Side-chain requirements of a minibinder against TRAF1

TNF receptor-associated factor 1 (TRAF1) is an adaptor protein in TNF receptor signalling. The site considered here is the edge of a β-sheet, where an exposed strand offers backbone hydrogen bonds and is flanked by hydrophobic side chains and a proline-containing loop.

The target sequence is: MYESFNDPDKFFYSPPFCTSRHGYKMRARIYLNGDGMGKGTHFSLFFVILRGEHDALLRWPFRQKVTFMLLDQDNVEHVIDAFRPDPSSSSFQRPRRETNIASGCPTLCPLSELNNHAYVRDDTMFLKIIVDTTDL

The starting binder, of 64 residues, is: MAEVYTVLLDGRIYQLLQEWPDGDDPTRWSAYEYDRDDPEGEPRPVPPDEEKLATLILAIRLLR

Modelled complex:
Amino acid sequence: MYESFNDPDKFFYSPPFCTSRHGYKMRARIYLNGDGMGKGTHFSLFFVILRGEHDALLRWPFRQKVTFMLLDQDNVEHVIDAFRPDPSSSSFQRPRRETNIASGCPTLCPLSELNNHAYVRDDTMFLKIIVDTTDL
Amino acid sequence: MAEVYTVLLDGRIYQLLQEWPDGDDPTRWSAYEYDRDDPEGEPRPVPPDEEKLATLILAIRLLR
């Protein structure tokens, strides 16, 4: 994992997931060495809306609050950031192709702060994504 | 709320979520294993009786 923080172009996808049985389909995109404004300086976390089987029954644009967490394995201080989608962004429109453009937090956690708490322990990192479904 | 955990461990990605697609049991967990270095690879379901799944669920429940 630590060598991956030195590769400026490396990213990973999570497997796709749905926000509910018939909800929005999405996946995480993870840059251990950052992307965008955070490239080379921050851990960046994004999500990508995917074309789902139930999109015709859902409200568009996607407007659900999304919270990202980088978990402190000692439960002292998690990294938390949240955002509400911009309804004018193409990232949040009903997908016309298999995937939309990614959106999220390019500056979720400075790389210099990853050792402040147990965000990485024994080559292990925990991320949590929360999608607020109360407006559906 | 939809809550999804992504765990980076030993060059793999594990995704854990409470699954409702087939069931009425909101405490049921699904887990998928994905090769971190193969972004186009298929995720593999982690068998429900595998000890790694139980370990990951326990760790997640201890995180607040």

The binder's first strand pairs with the target from Met125 to Val131. On one side, its second and third strands meet the target loop around Pro15; on the other, its helix covers target Phe126. Nothing was tested experimentally, and all structures and outcomes are computed predictions. Each trial mutates the parent, meaning the best binder so far, and is compared with it.

The first trial combines Leu9→Tyr and Gln15→Ile, and the variant is predicted to bind far worse. In the parent, Leu9 rests on target Thr124, while Gln15 hydrogen-bonds to target Ser14 and the backbone of Pro15 and Pro16. An isoleucine side chain cannot make such bonds, but the variant has no reliable modelled complex, and neither mutation can be singled out.

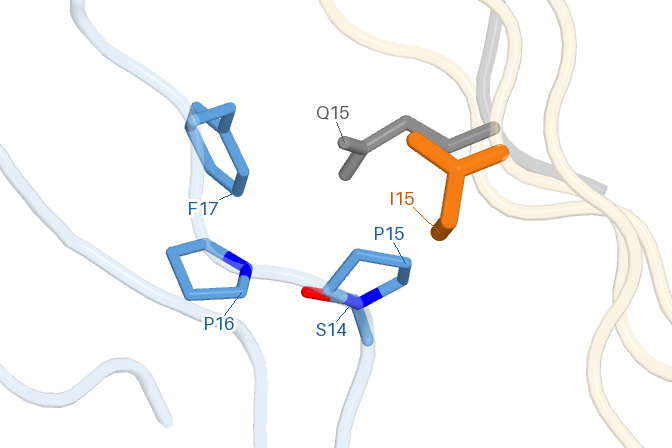
Gln15→Ile beside target Ser14, Pro15, Pro16 and Phe17, with the old side chain gray, the new one orange and target residues blue. These views use one predicted model apiece and draw its polar contacts as dashes; only those that persist from model to model count as bonds in the text.

With Glu3→Gly and Arg64→Gly, predicted affinity decreases sharply. The parent's Glu3 forms a salt bridge with target Lys128 and lies against Ile130, and its Arg64 makes a backbone hydrogen bond to target Asn75. The variant's placement is uncertain, though glycine necessarily gives up the salt bridge and may make the pairing strand too flexible.

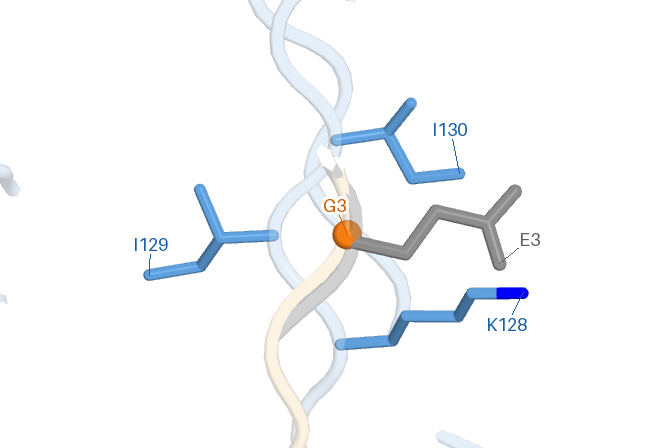
Glu3→Gly with target Lys128, Ile129 and Ile130.

Ala2→Glu gives a poorer predicted binder. The alanine touches target Thr19 and pairs through its backbone with Val131. No dependable arrangement emerges for the glutamate, so it is only an inference that a charge is costly to shield from water here.

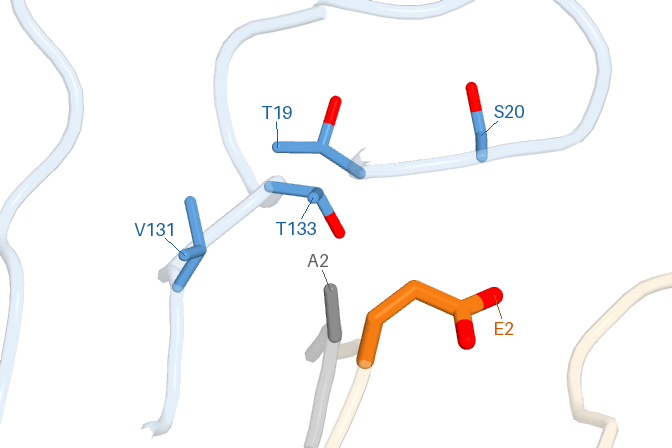
Ala2→Glu among target Thr19, Ser20, Val131 and Thr133.

After Thr6→Ser, predicted binding is greatly reduced. The threonine shares a backbone hydrogen bond with target Leu127, which serine could also make, yet the variant cannot be placed with confidence. Serine lacks threonine's methyl group, and the loss of β-branching may weaken the strand or leave too little nonpolar surface.

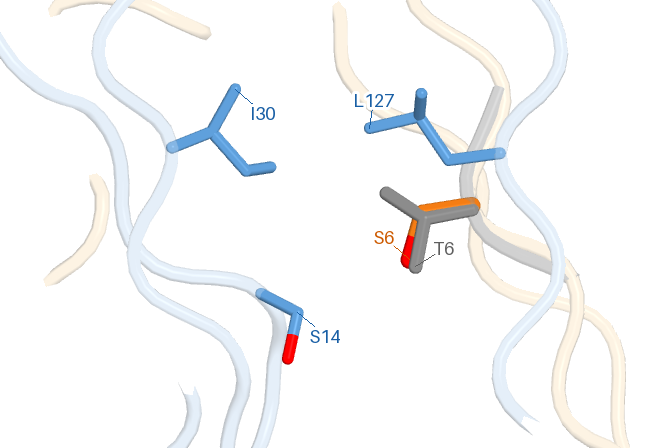
Thr6→Ser near target Ser14, Ile30 and Leu127.

The Leu9→Ala variant is predicted to bind better and becomes the parent. Alanine sits against target Thr124 just as leucine does, so the contacts do not explain the gain. They do suggest that a long hydrophobic side chain is unnecessary beside this small polar residue.

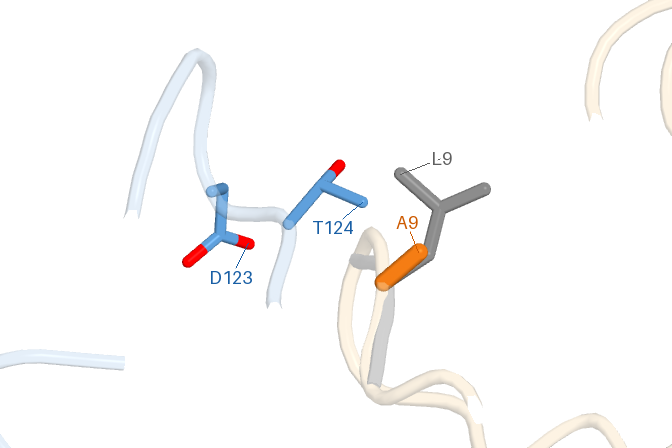
Leu9→Ala beside target Asp123 and Thr124.

Pairing Leu8→Glu with Ala9→Tyr yields a much poorer predicted binder. The parent's Leu8 lies against target Ile30 and Met125, and its Ala9 against target Thr124. The new contacts cannot be assigned reliably. A carboxylate among those hydrophobic side chains is a plausible cause, although the tyrosine's part is not separated.

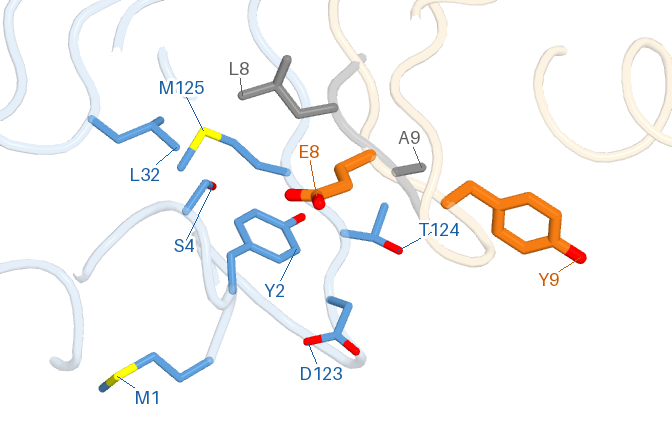
Leu8→Glu and Ala9→Tyr with target residues including Leu32, Asp123, Thr124 and Met125.

When Ala2→Ile and Tyr34→Ile are made together, predicted affinity increases. Binder Ile2 keeps the backbone pairing and the contact with target Thr19, and now also presses against target Val131; binder Ile34 meets target Pro15, as the tyrosine does. Elsewhere, binder Leu8 shifts its packing from target Met125 to Leu127, and binder Ile13 reaches target Ser14. A hydrophobic, strand-favoring residue plausibly suits position 2, but either mutation could be responsible. Both join Ala9 in the new parent.

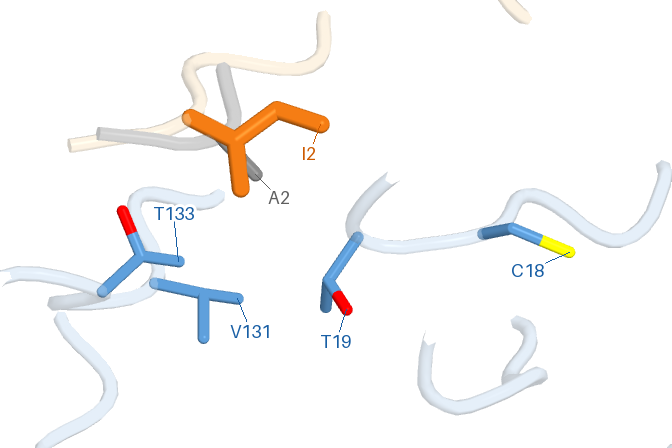
Ala2→Ile with target Cys18, Thr19, Val131 and Thr133.

A trial of Val7→Met with Leu8→Asp greatly reduces predicted binding. These neighbours face opposite sides of the sheet, the valine toward target Phe126 and the leucine toward target Ile30 and Leu127. The variant has no trustworthy bound structure. As with glutamate, burying an acid at position 8 is a likely penalty, though again a second mutation is present.

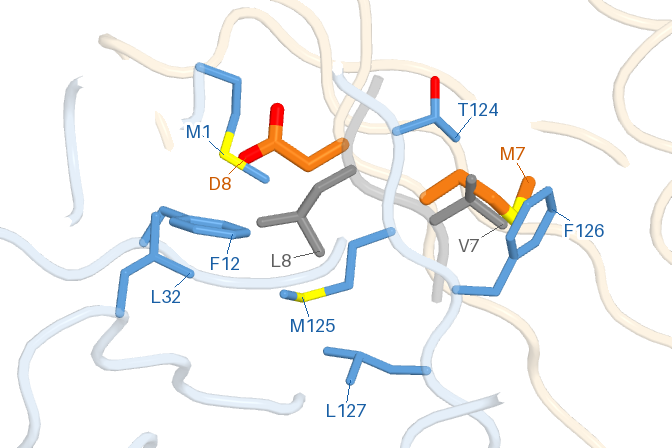
Leu8→Asp and Val7→Met with target residues including Met125, Phe126 and Leu127.

Leu58→Glu leaves predicted binding essentially unchanged, and the parent is kept. Neither residue at this helix position makes a lasting contact with the target, which probably explains why a new charge matters so little.

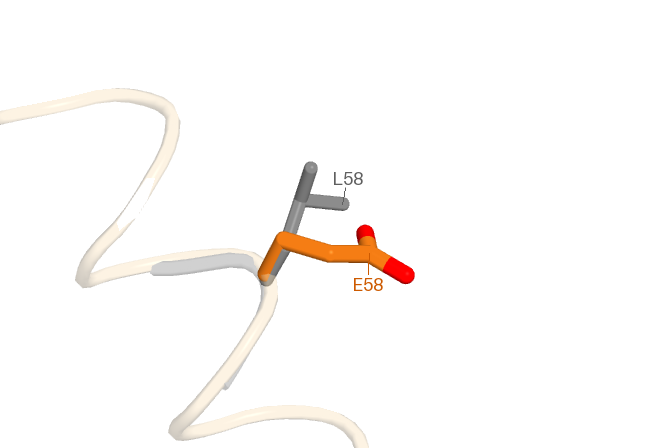
Leu58→Glu, with no target residue near enough to be drawn.

With Thr6→Phe and Gln15→Ile, the design is predicted to bind about as well as the parent and is not retained. Where the threonine touches target Leu127, the phenyl ring also reaches Tyr13, Ser14, Ala28, Ile30 and Ile129. Binder position 15 stays on target Pro15 but exchanges Phe17 for Ser14, and binder Ile2 shifts its packing from target Val131 to Phe17. There appears to be room for a ring, but the pair brings no net benefit.

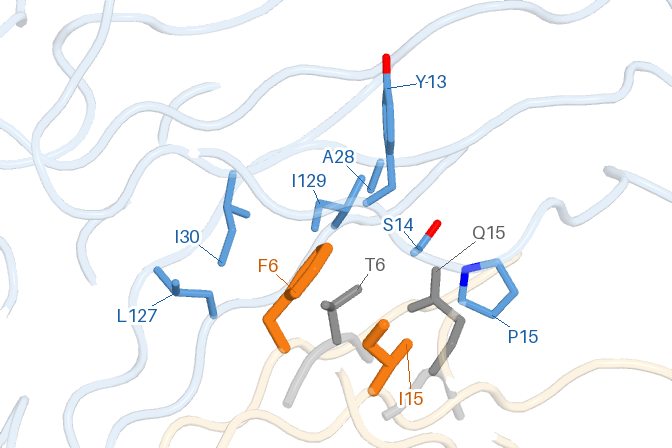
Thr6→Phe and Gln15→Ile among target Tyr13, Ser14, Pro15, Ala28, Ile30, Leu127 and Ile129.

Predicted affinity decreases steeply with Ile60→Phe and Leu63→Ile. Both positions still touch target Phe126, and Ile63 retains the contacts with target Leu71 and Gln73. The losses appear on the binder's first strand: Tyr5 loses its contact with target Leu71 and its hydrogen bond to Lys128, and binder Glu3 no longer lies against that lysine. Reshaping the helix's contact face may therefore disturb the strand beside it.

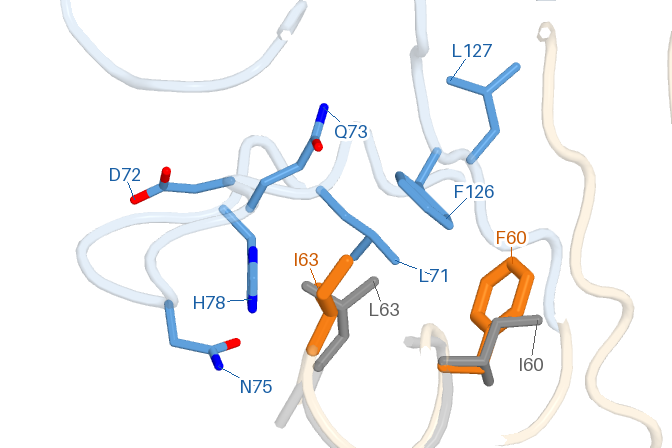
Leu63→Ile and Ile60→Phe with target residues including Leu71, Gln73 and Phe126.

Ala9→Tyr with Leu62→Glu makes no appreciable difference to predicted binding, and neither is kept. The tyrosine still meets target Thr124, the glutamate preserves the backbone hydrogen bond to target Asn75, and binder Arg36 gains a salt bridge to target Asp123. Tyrosine is thus tolerated at position 9 here, which casts suspicion on its earlier partners, Gln15→Ile and Leu8→Glu, although those were tried in different parents.

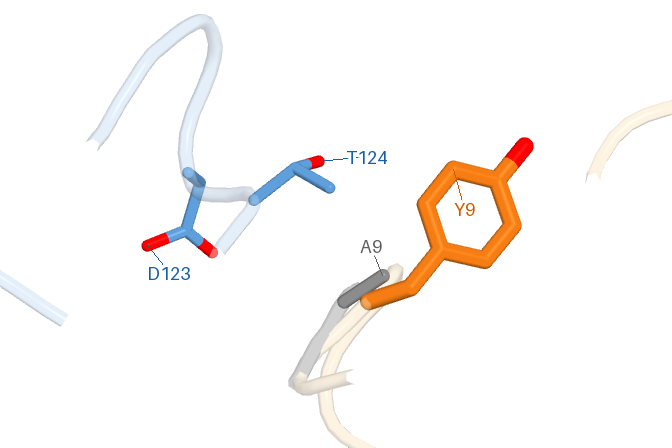
Ala9→Tyr beside target Asp123 and Thr124.

The Ala59→Arg variant is a comparable predicted binder, so the parent stands. Arginine maintains the contact with target Phe126 and adds a hydrogen bond to Gln73. That bond may only repay the cost of displacing water and ordering a long side chain.

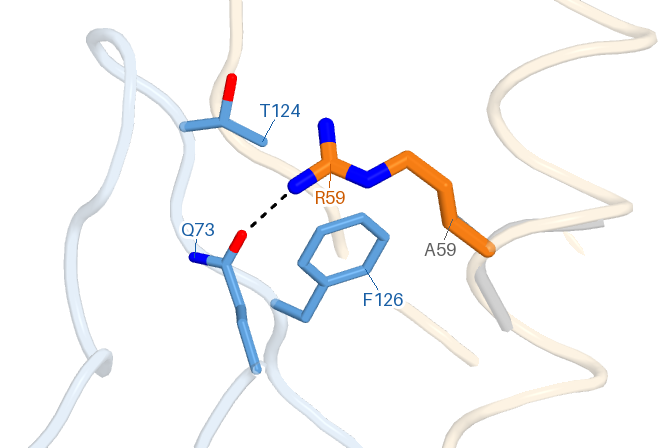
Ala59→Arg with target Gln73, Thr124 and Phe126.

Combining Thr6→Phe with Ile34→His gives a design predicted to bind much worse. The phenyl ring again reaches target Ala28 and Ile129, but the histidine leaves target Pro15 for Phe5 and Phe12. Binder Ile13 also loses target Phe12, and binder Gln15 loses target Phe17. Since Phe6 is tolerated in another pairing, the more polar histidine, alone or with the ring, probably unsettles the fit against this loop.

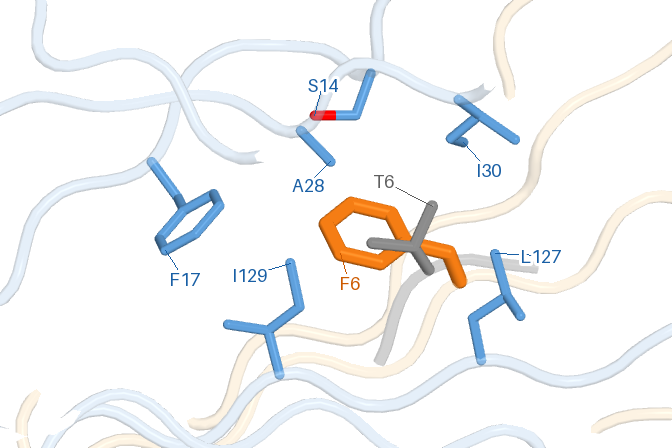
Thr6→Phe among target Ser14, Phe17, Ala28, Ile30, Leu127 and Ile129.

Predicted affinity holds roughly steady with Gly41→Ala, which is not carried forward. This binder loop position has no persistent target contact before or after, so the added methyl group seems to have nothing to engage.

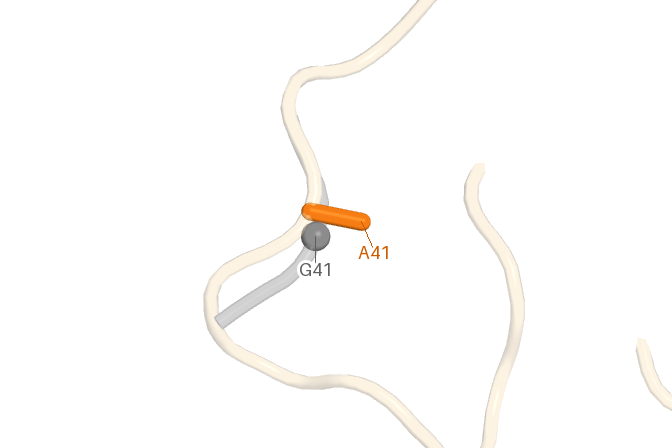
Gly41→Ala, with no target residue within drawing range.

Tyr5→Glu and Leu8→Ile together make a far poorer predicted binder. The tyrosine spans target Leu71 and Lys128 and hydrogen-bonds to the lysine; glutamate forms a salt bridge there but gives up Leu71, while binder Glu3 loses its packing against the same lysine. Binder Ile8 keeps target Ile30 and trades Leu127 for Met125. A charge pair may be a poor substitute for the ring's broad surface, though the isoleucine could also contribute.

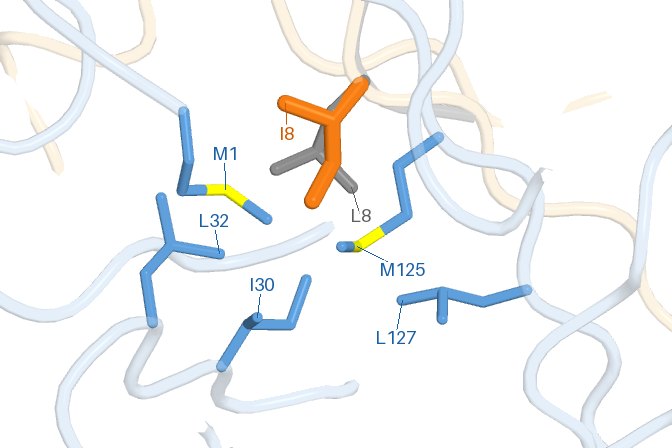
Leu8→Ile with target Met1, Ile30, Leu32, Met125 and Leu127.

With Thr6→Met and Leu8→Phe, predicted binding is about the same, and the parent remains. The methionine extends to target Ser14, Pro15 and Ile30, and the phenylalanine adds target Met1, Phe12, Leu32 and Met125, with backbone pairing intact. Binder Ile13, Gln15 and Pro43, however, lose contact with target Ser14, Phe17 and Pro16 respectively, which may offset the wider hydrophobic packing.

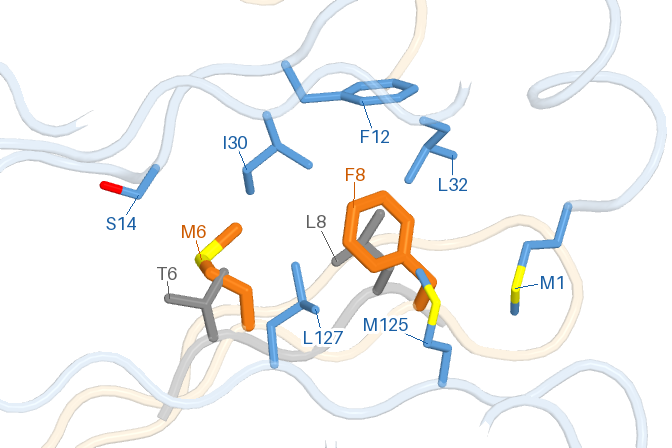
Leu8→Phe and Thr6→Met with target residues including Phe12, Ser14, Ile30, Leu32 and Leu127.

Ala9→Asn and Ile34→Met produce no clear change in predicted affinity and are not adopted. Asparagine hydrogen-bonds to target Thr124 in place of alanine's nonpolar contact, and binder Asp10 gains backbone pairing with target Asp123. Methionine stays on target Pro15, consistent with different hydrophobic side chains serving against the proline ring.

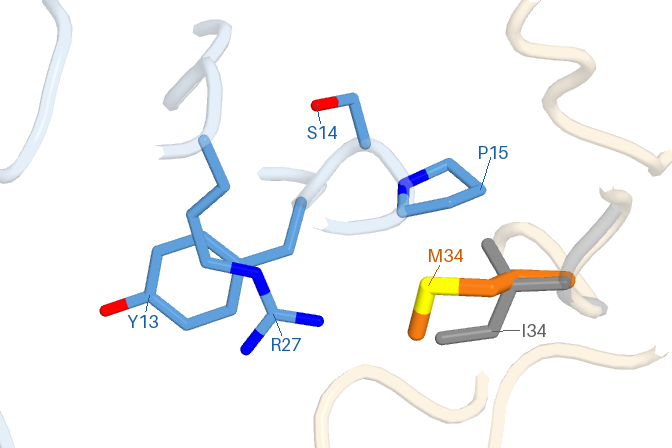
Ile34→Met near target Tyr13, Ser14, Pro15 and Arg27.

The best design overall carries Ala2→Ile, Leu9→Ala and Tyr34→Ile. It is predicted to bind far better than the starting binder, and its interface is modelled with confidence.

Its sequence is: MIEVYTVLADGRIYQLLQEWPDGDDPTRWSAYEIDRDDPEGEPRPVPPDEEKLATLILAIRLLR

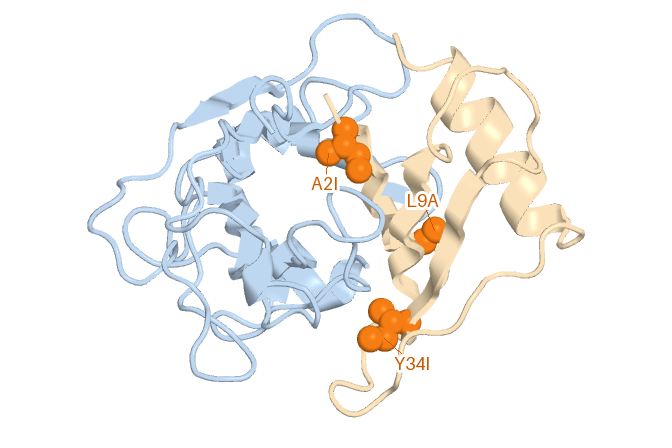
The whole final complex, with the target pale blue, the binder pale orange and the side chains that differ from the start as orange spheres.

The predictions favor a binder whose first strand pairs, through positions 2, 4, 6 and 8, with target Val131, Ile129, Leu127 and Met125. Although many side-chain preferences rest on paired mutations, they point to a nonpolar residue such as isoleucine at binder position 2 and a hydrophobic one at position 8, with acids avoided at both. Position 6 favors threonine over serine, and larger residues at 6 and 8 add contacts without evident gain. At position 9, alanine is preferred to leucine, while tyrosine and asparagine appear acceptable.

On one flank, the predictions favor keeping binder Glu3 and Tyr5 against target Lys128, and binder Val7, Ile60 and Leu63 around target Phe126, where even a pair of hydrophobic replacements can be costly. On the other, they favor isoleucine or methionine at binder position 34 against target Pro15, and argue for caution with histidine. An added hydrogen bond at the rim, or a mutation away from the interface, offers little predicted benefit.